# Fitting a minibinder to an archaeal HEPN domain

The surface this binder covers is mostly helical, with hydrophobic side chains set among charged and polar ones. It belongs to a HEPN domain-containing protein from Archaea, and the 83-residue minibinder rests against it with its second and third helices.

Target sequence: MEGYLDYKKNPKEYVYAKVYESLVEARLALEMLKRGLLKNASAKAFLSVKSAVSALLVSKLNEILKGKDEKERSWYENVGYSAPTTGLIGIAKEFKKLGIDIENVVKTALLLHKFSYNGFDPNFVDYRNEDEVADDIREVIEWVLNIDKYFKDVWDEKLEKEREEIRKA

Starting binder: MSEKEKKHMKKLKKIIKRYEKLIEEVEKGEYDPEEALKKGFKILKDLLKLEKEMGINFNELLELLLAVLRKIDKKAEKEKKEQ

Every structure and outcome here is computed, with nothing measured in a lab. Each design mutates the parent sequence, meaning the best binder so far, and replaces it only if it does better.

## 1. L62R+L66E

Can L62R+L66E be regarded as beneficial for engaging the target?

Result: No, it is predicted to be highly detrimental. In the parent, helix 3 residues L62 and L66 lie against target M32 and E31, respectively. Charging both plausibly spoils that packing and sets E66 against a like charge, but the variant cannot be placed reliably on the target.

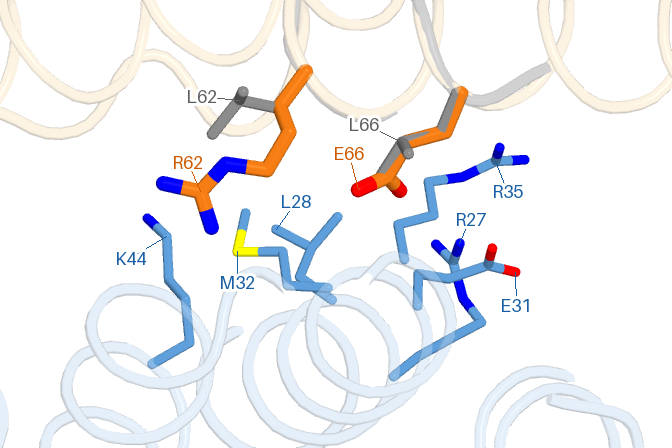
L62R+L66E, overlaid on the earlier pose, with the old side chains in gray, the new ones in orange and target residues, including L28, E31, M32 and R35, in blue. Only one of the repeated predictions is pictured each time, with dashes for its possible hydrogen bonds; the discussion ignores those that don't recur across predictions.

## 2. K45Q+E63Q+L66D+R70K

Does K45Q+E63Q+L66D+R70K bind less or more avidly than the parent sequence?

Result: Much less avidly, by prediction. The parent's K45 touches target L37, while its E63 and R70 form salt bridges with target R27 and E31. The variant's position is uncertain. An acid at binder position 66, beside target E31, is again a suspect, though it is not tested alone.

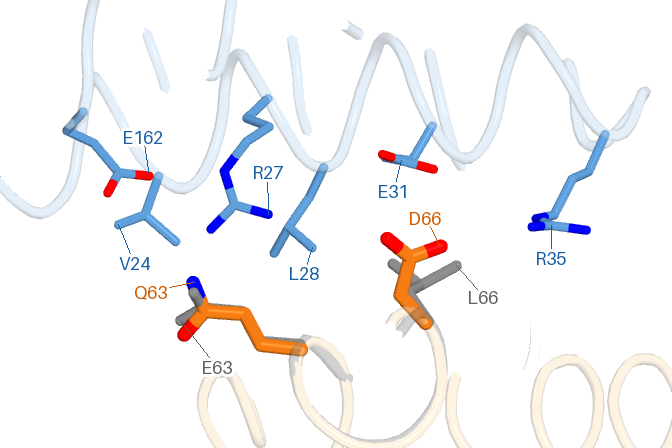
E63Q and L66D, overlaid on the earlier pose, near target V24, R27, L28 and E31.

## 3. N59R+E63D

What's the verdict on N59R+E63D?

Result: Unfavourable, with weaker predicted binding. Binder N59 originally touches target L28 and hydrogen-bonds to target K44. The variant sits differently, with R59 pairing with target E31 and E165, and D63 with target R35. Each also lands near a like charge, and the new salt bridges apparently cannot replace the original fit.

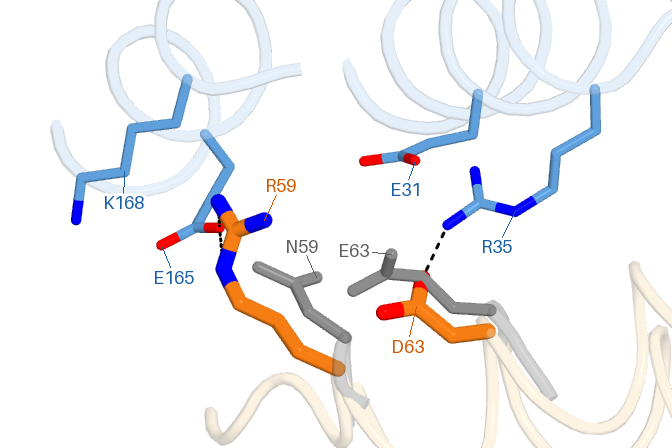
N59R+E63D, with the old binder overlaid on the new pose, near target E31, R35, E165 and K168.

## 4. I56V+E63L

True or false: with I56V+E63L, the binder no longer binds as well as the parent sequence?

Result: False; it is predicted to bind better, and both mutations carry forward. L63 gives up the salt bridge to target R27 but still rests on target V24 and R27, adds L28, and removes a negative charge near target E162. Leucine seems suited to this largely nonpolar patch. Binder loop position 56 makes no lasting contact either way, so E63L is the likelier contributor.

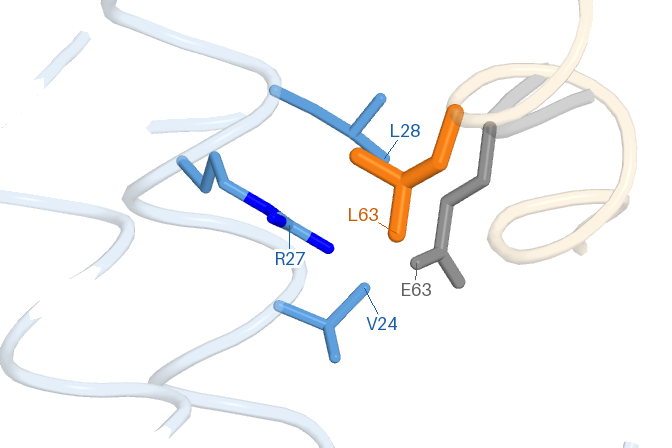
E63L beside target V24, R27 and L28.

## 5. L44F

If the parent sequence acquires L44F, which way does binding move?

Result: Downward, the prediction says. On helix 2, L44 touches target L37, and phenylalanine reaches target M32 as well. Elsewhere, however, binder L69 loses contact with target R35. The bulkier ring may nudge the helices out of their fit.

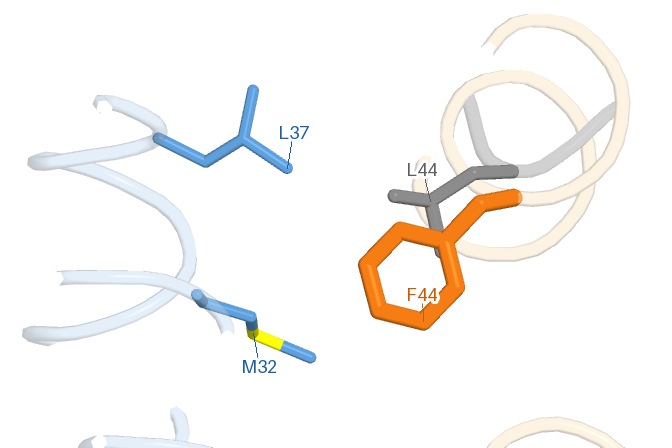
L44F beside target M32 and L37.

## 6. F41K+E51D

Is a colleague right to think that F41K+E51D binds more poorly than the parent sequence?

Result: Yes, predicted binding is weaker. On helix 2, F41 leans on target L37, whereas K41 only grazes target R35. D51 keeps the salt bridge to target K44, but binder L48 slips off target M32. Lost hydrophobic contact is a plausible cause, although the shorter acid could also contribute.

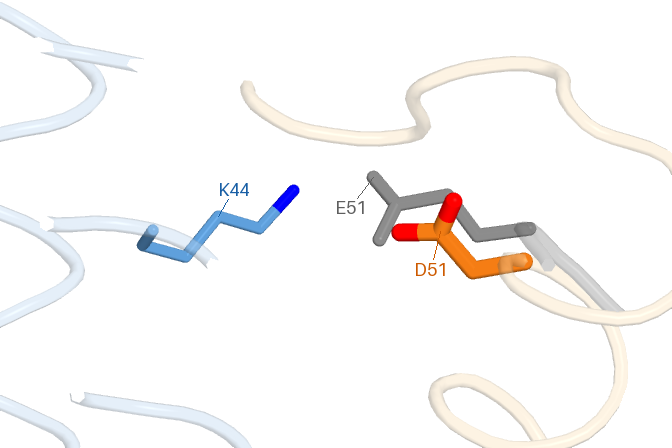
E51D beside target K44.

## 7. E24K

Can E24K be counted as a benefit to binding?

Result: No, it is predicted to be inconsequential, and the parent stays. This helix 1 position has no stable contact with the target as either residue, which probably explains why reversing its charge matters so little.

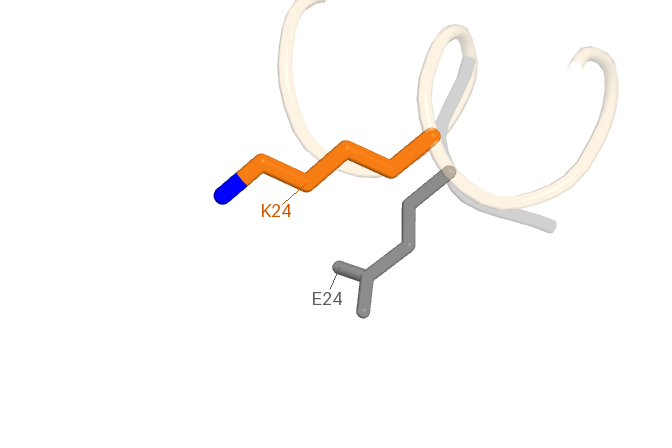
E24K, with no target residue close enough to draw.

## 8. L66V

Does the L66V variant hold the target less or more avidly than the parent sequence?

Result: More avidly, as computed, so L66V is kept. Valine still sits against target E31, while binder L62 regains a contact with target M32 that disappears in design 4, and binder N59 gains a hydrogen bond to target E25. A smaller nonpolar side chain may let helix 3 settle more snugly.

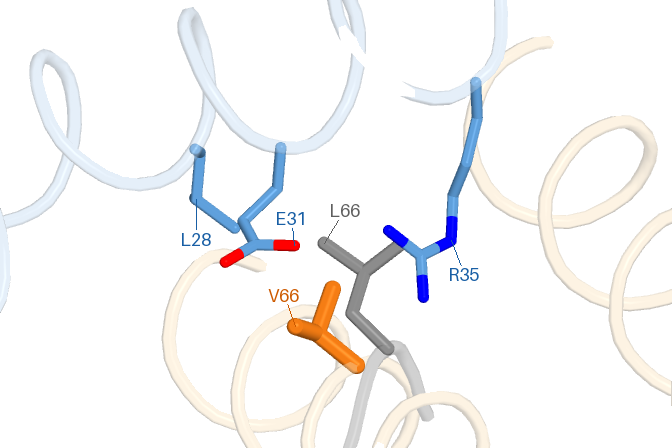
L66V among target L28, E31 and R35.

## 9. L69V

What's the verdict on L69V?

Result: Strongly unfavourable, with far weaker predicted binding. One helical turn beyond position 66, L69 lies against target R35, which valine hardly reaches. The same substitution thus has the opposite effect here, probably because meeting the arginine takes leucine's extra length.

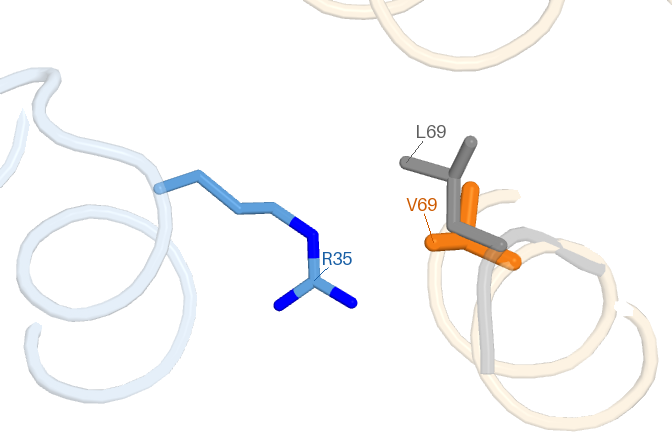
L69V beside target R35.

## 10. L37Y+F41I+K52Q+K81A

True or false: L37Y+F41I+K52Q+K81A binds less well than the parent sequence?

Result: False; modelled binding improves, and all four mutations carry forward. Binder position 37, previously without a regular contact, now hydrogen-bonds to target R35 through tyrosine. Position 41 shifts from target L37 to R35. Q52 only brushes target Y117, where lysine makes fuller contact, and position 81 stays off the interface. The contacts around R35 may explain the gain, but no mutation is isolated.

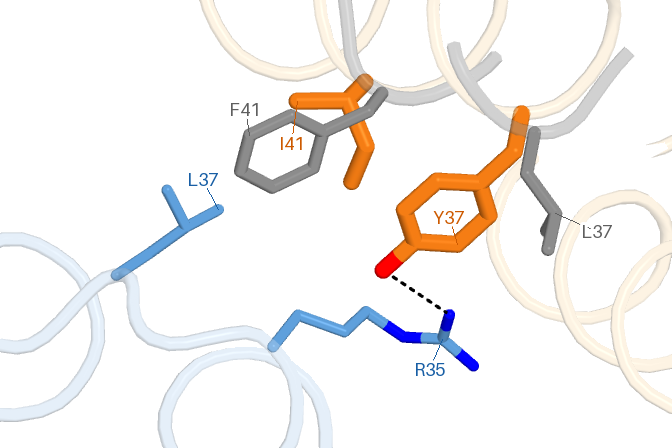
Binder mutations F41I and L37Y near target R35 and L37.

## 11. I43V+K45G

Suppose the parent sequence takes on I43V+K45G: where does binding go?

Result: Down, according to the prediction. Binder position 43 has no persistent target contact before or after, but K45G removes a side chain resting on target L37. That loss, or glycine's tendency to loosen helices, could be responsible.

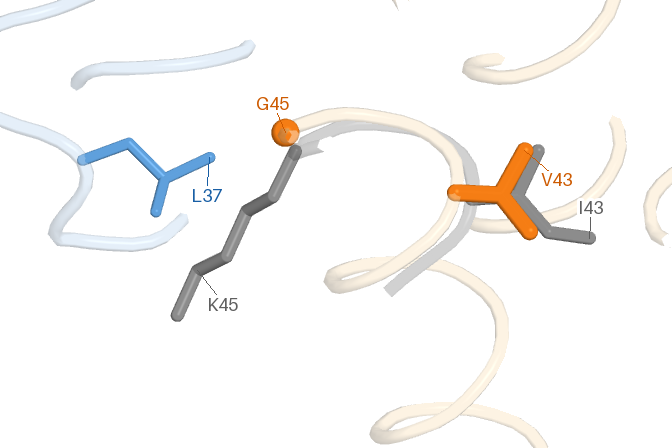
K45G and I43V, shown with target L37.

## 12. L48G+K78E

A colleague expects L48G+K78E to bind more poorly than the parent sequence. Is that so?

Result: No, it is predicted to bind more strongly and becomes the parent. Binder L48 contacts target M32 and N40, whereas glycine merely skims N40. Its neighbours gain, though: L44 reaches target M32, the K45 backbone hydrogen-bonds to target N40, and Q52 hydrogen-bonds to target S116. Removing bulk may let helix 2 approach more closely. K78E makes no consistent contact, but a contribution cannot be excluded.

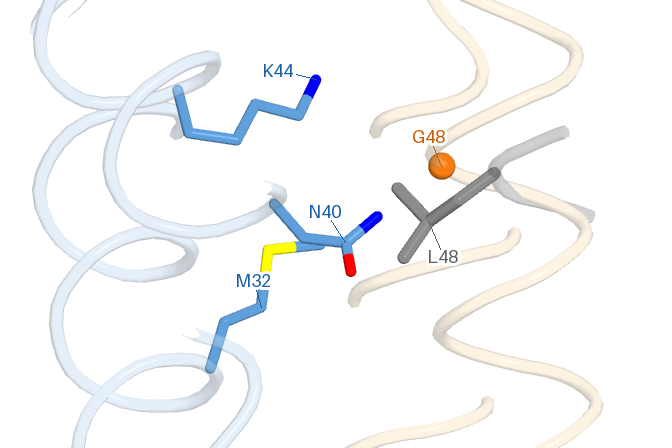
L48G near target M32, N40 and K44.

## 13. K11E+L61N

Does K11E+L61N help the binder engage the target?

Result: No, predicted binding is about the same, and neither mutation is kept. Position 11 on helix 1 and position 61 on helix 3 both stay off the interface, consistent with the flat outcome.

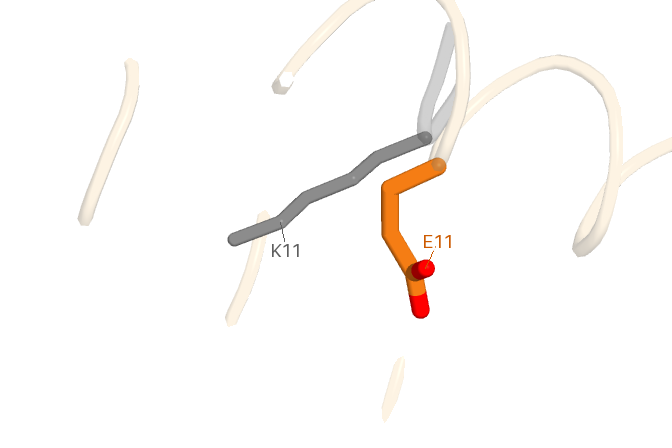
K11E, with no target residue near enough to show.

## 14. E51D+E60H+L62V+V66L

Does E51D+E60H+L62V+V66L bind less or more avidly than the parent sequence?

Result: Far less avidly, in the prediction. D51 retains its salt bridge to target K44, and position 60 has no regular partner. V62 keeps target L28 but loses M32. The restored L66 touches target R35 as well as E31, while binder L69 and D73 lose R35 and binder L63 loses target V24. Less reach at 62 and more bulk at 66 may together unseat helix 3.

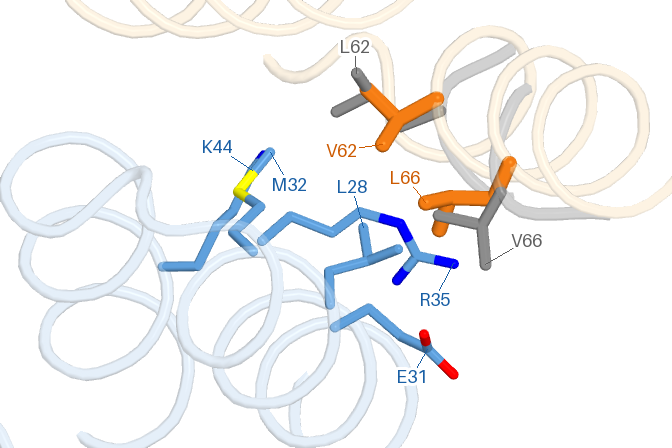
L62V and V66L among target L28, E31, M32, R35 and K44.

## 15. Y31F

What's the verdict on Y31F?

Result: Neutral. Computed binding is essentially unchanged, so the parent stands. Neither ring at this binder loop position engages the target steadily, so the hydroxyl appears dispensable.

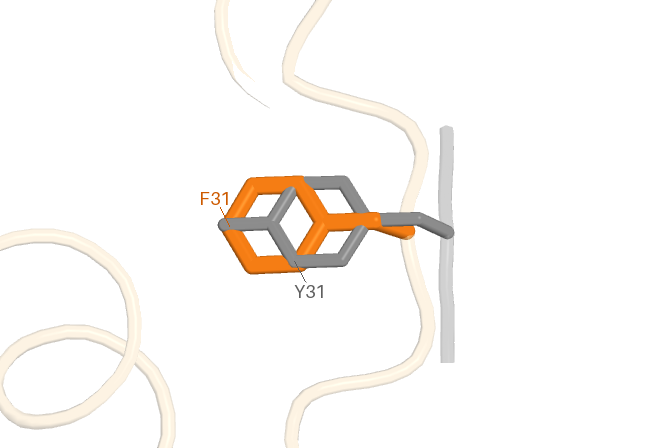
Y31F, with no target residue within drawing distance.

## 16. L44H+N57D

True or false: with L44H+N57D, binding falls below that of the parent sequence?

Result: True, it is predicted to fall a long way. H44 still touches target M32 and L37 and adds a backbone hydrogen bond to target N40, but binder K45 loses its own bond there. In the binder loop, N57 lightly touches target E21, E25 and K44, and aspartate brings a negative charge beside those glutamates. Both repulsion and a polar ring on a hydrophobic patch could hurt.

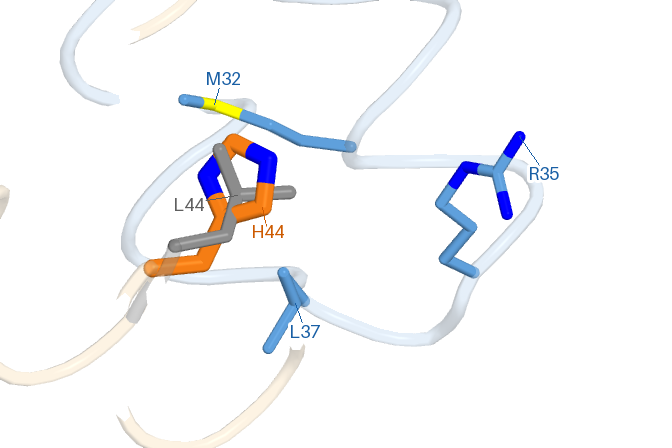
L44H near target M32, R35 and L37.

## The resulting binder

The overall best is design 12, with a confidently modelled interface and far better predicted binding than the start. It carries L37Y+F41I+L48G+K52Q+I56V+E63L+L66V+K78E+K81A.

Final binder: MSEKEKKHMKKLKKIIKRYEKLIEEVEKGEYDPEEAYKKGIKILKDLGKLEQEMGVNFNELLLLLVAVLRKIDKKAEEEKAEQ

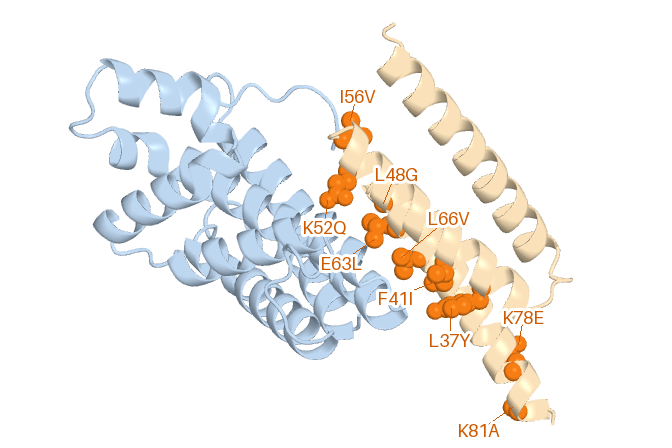
The final complex, with the target pale blue, the binder pale orange and side chains that differ from the start as orange spheres.

## What this target wants

The predictions favor aliphatic side chains of the appropriate size over target V24, L28, M32 and L37, supplied by binder I41, L44, L62 and L63. They prefer valine to leucine at binder position 66, but leucine to valine at 69, against target R35. Glycine at 48 also appears useful, though it is tested only alongside another mutation.

Polar contacts surround this core. Binder E51, R70 and D73 form salt bridges with target K44, E31 and R35, respectively. Binder N59 hydrogen-bonds to target E25 and K44, Q52 to target S116, and the K45 backbone to target N40.

The predictions argue against phenylalanine at binder position 44. From combined mutations, and so less certainly, they also disfavor histidine there, glycine at 45, a shorter acid at 51, valine at 62, positive charges at 41, 59 or 62, and negative charges at 57 or 66, which face the target's glutamates.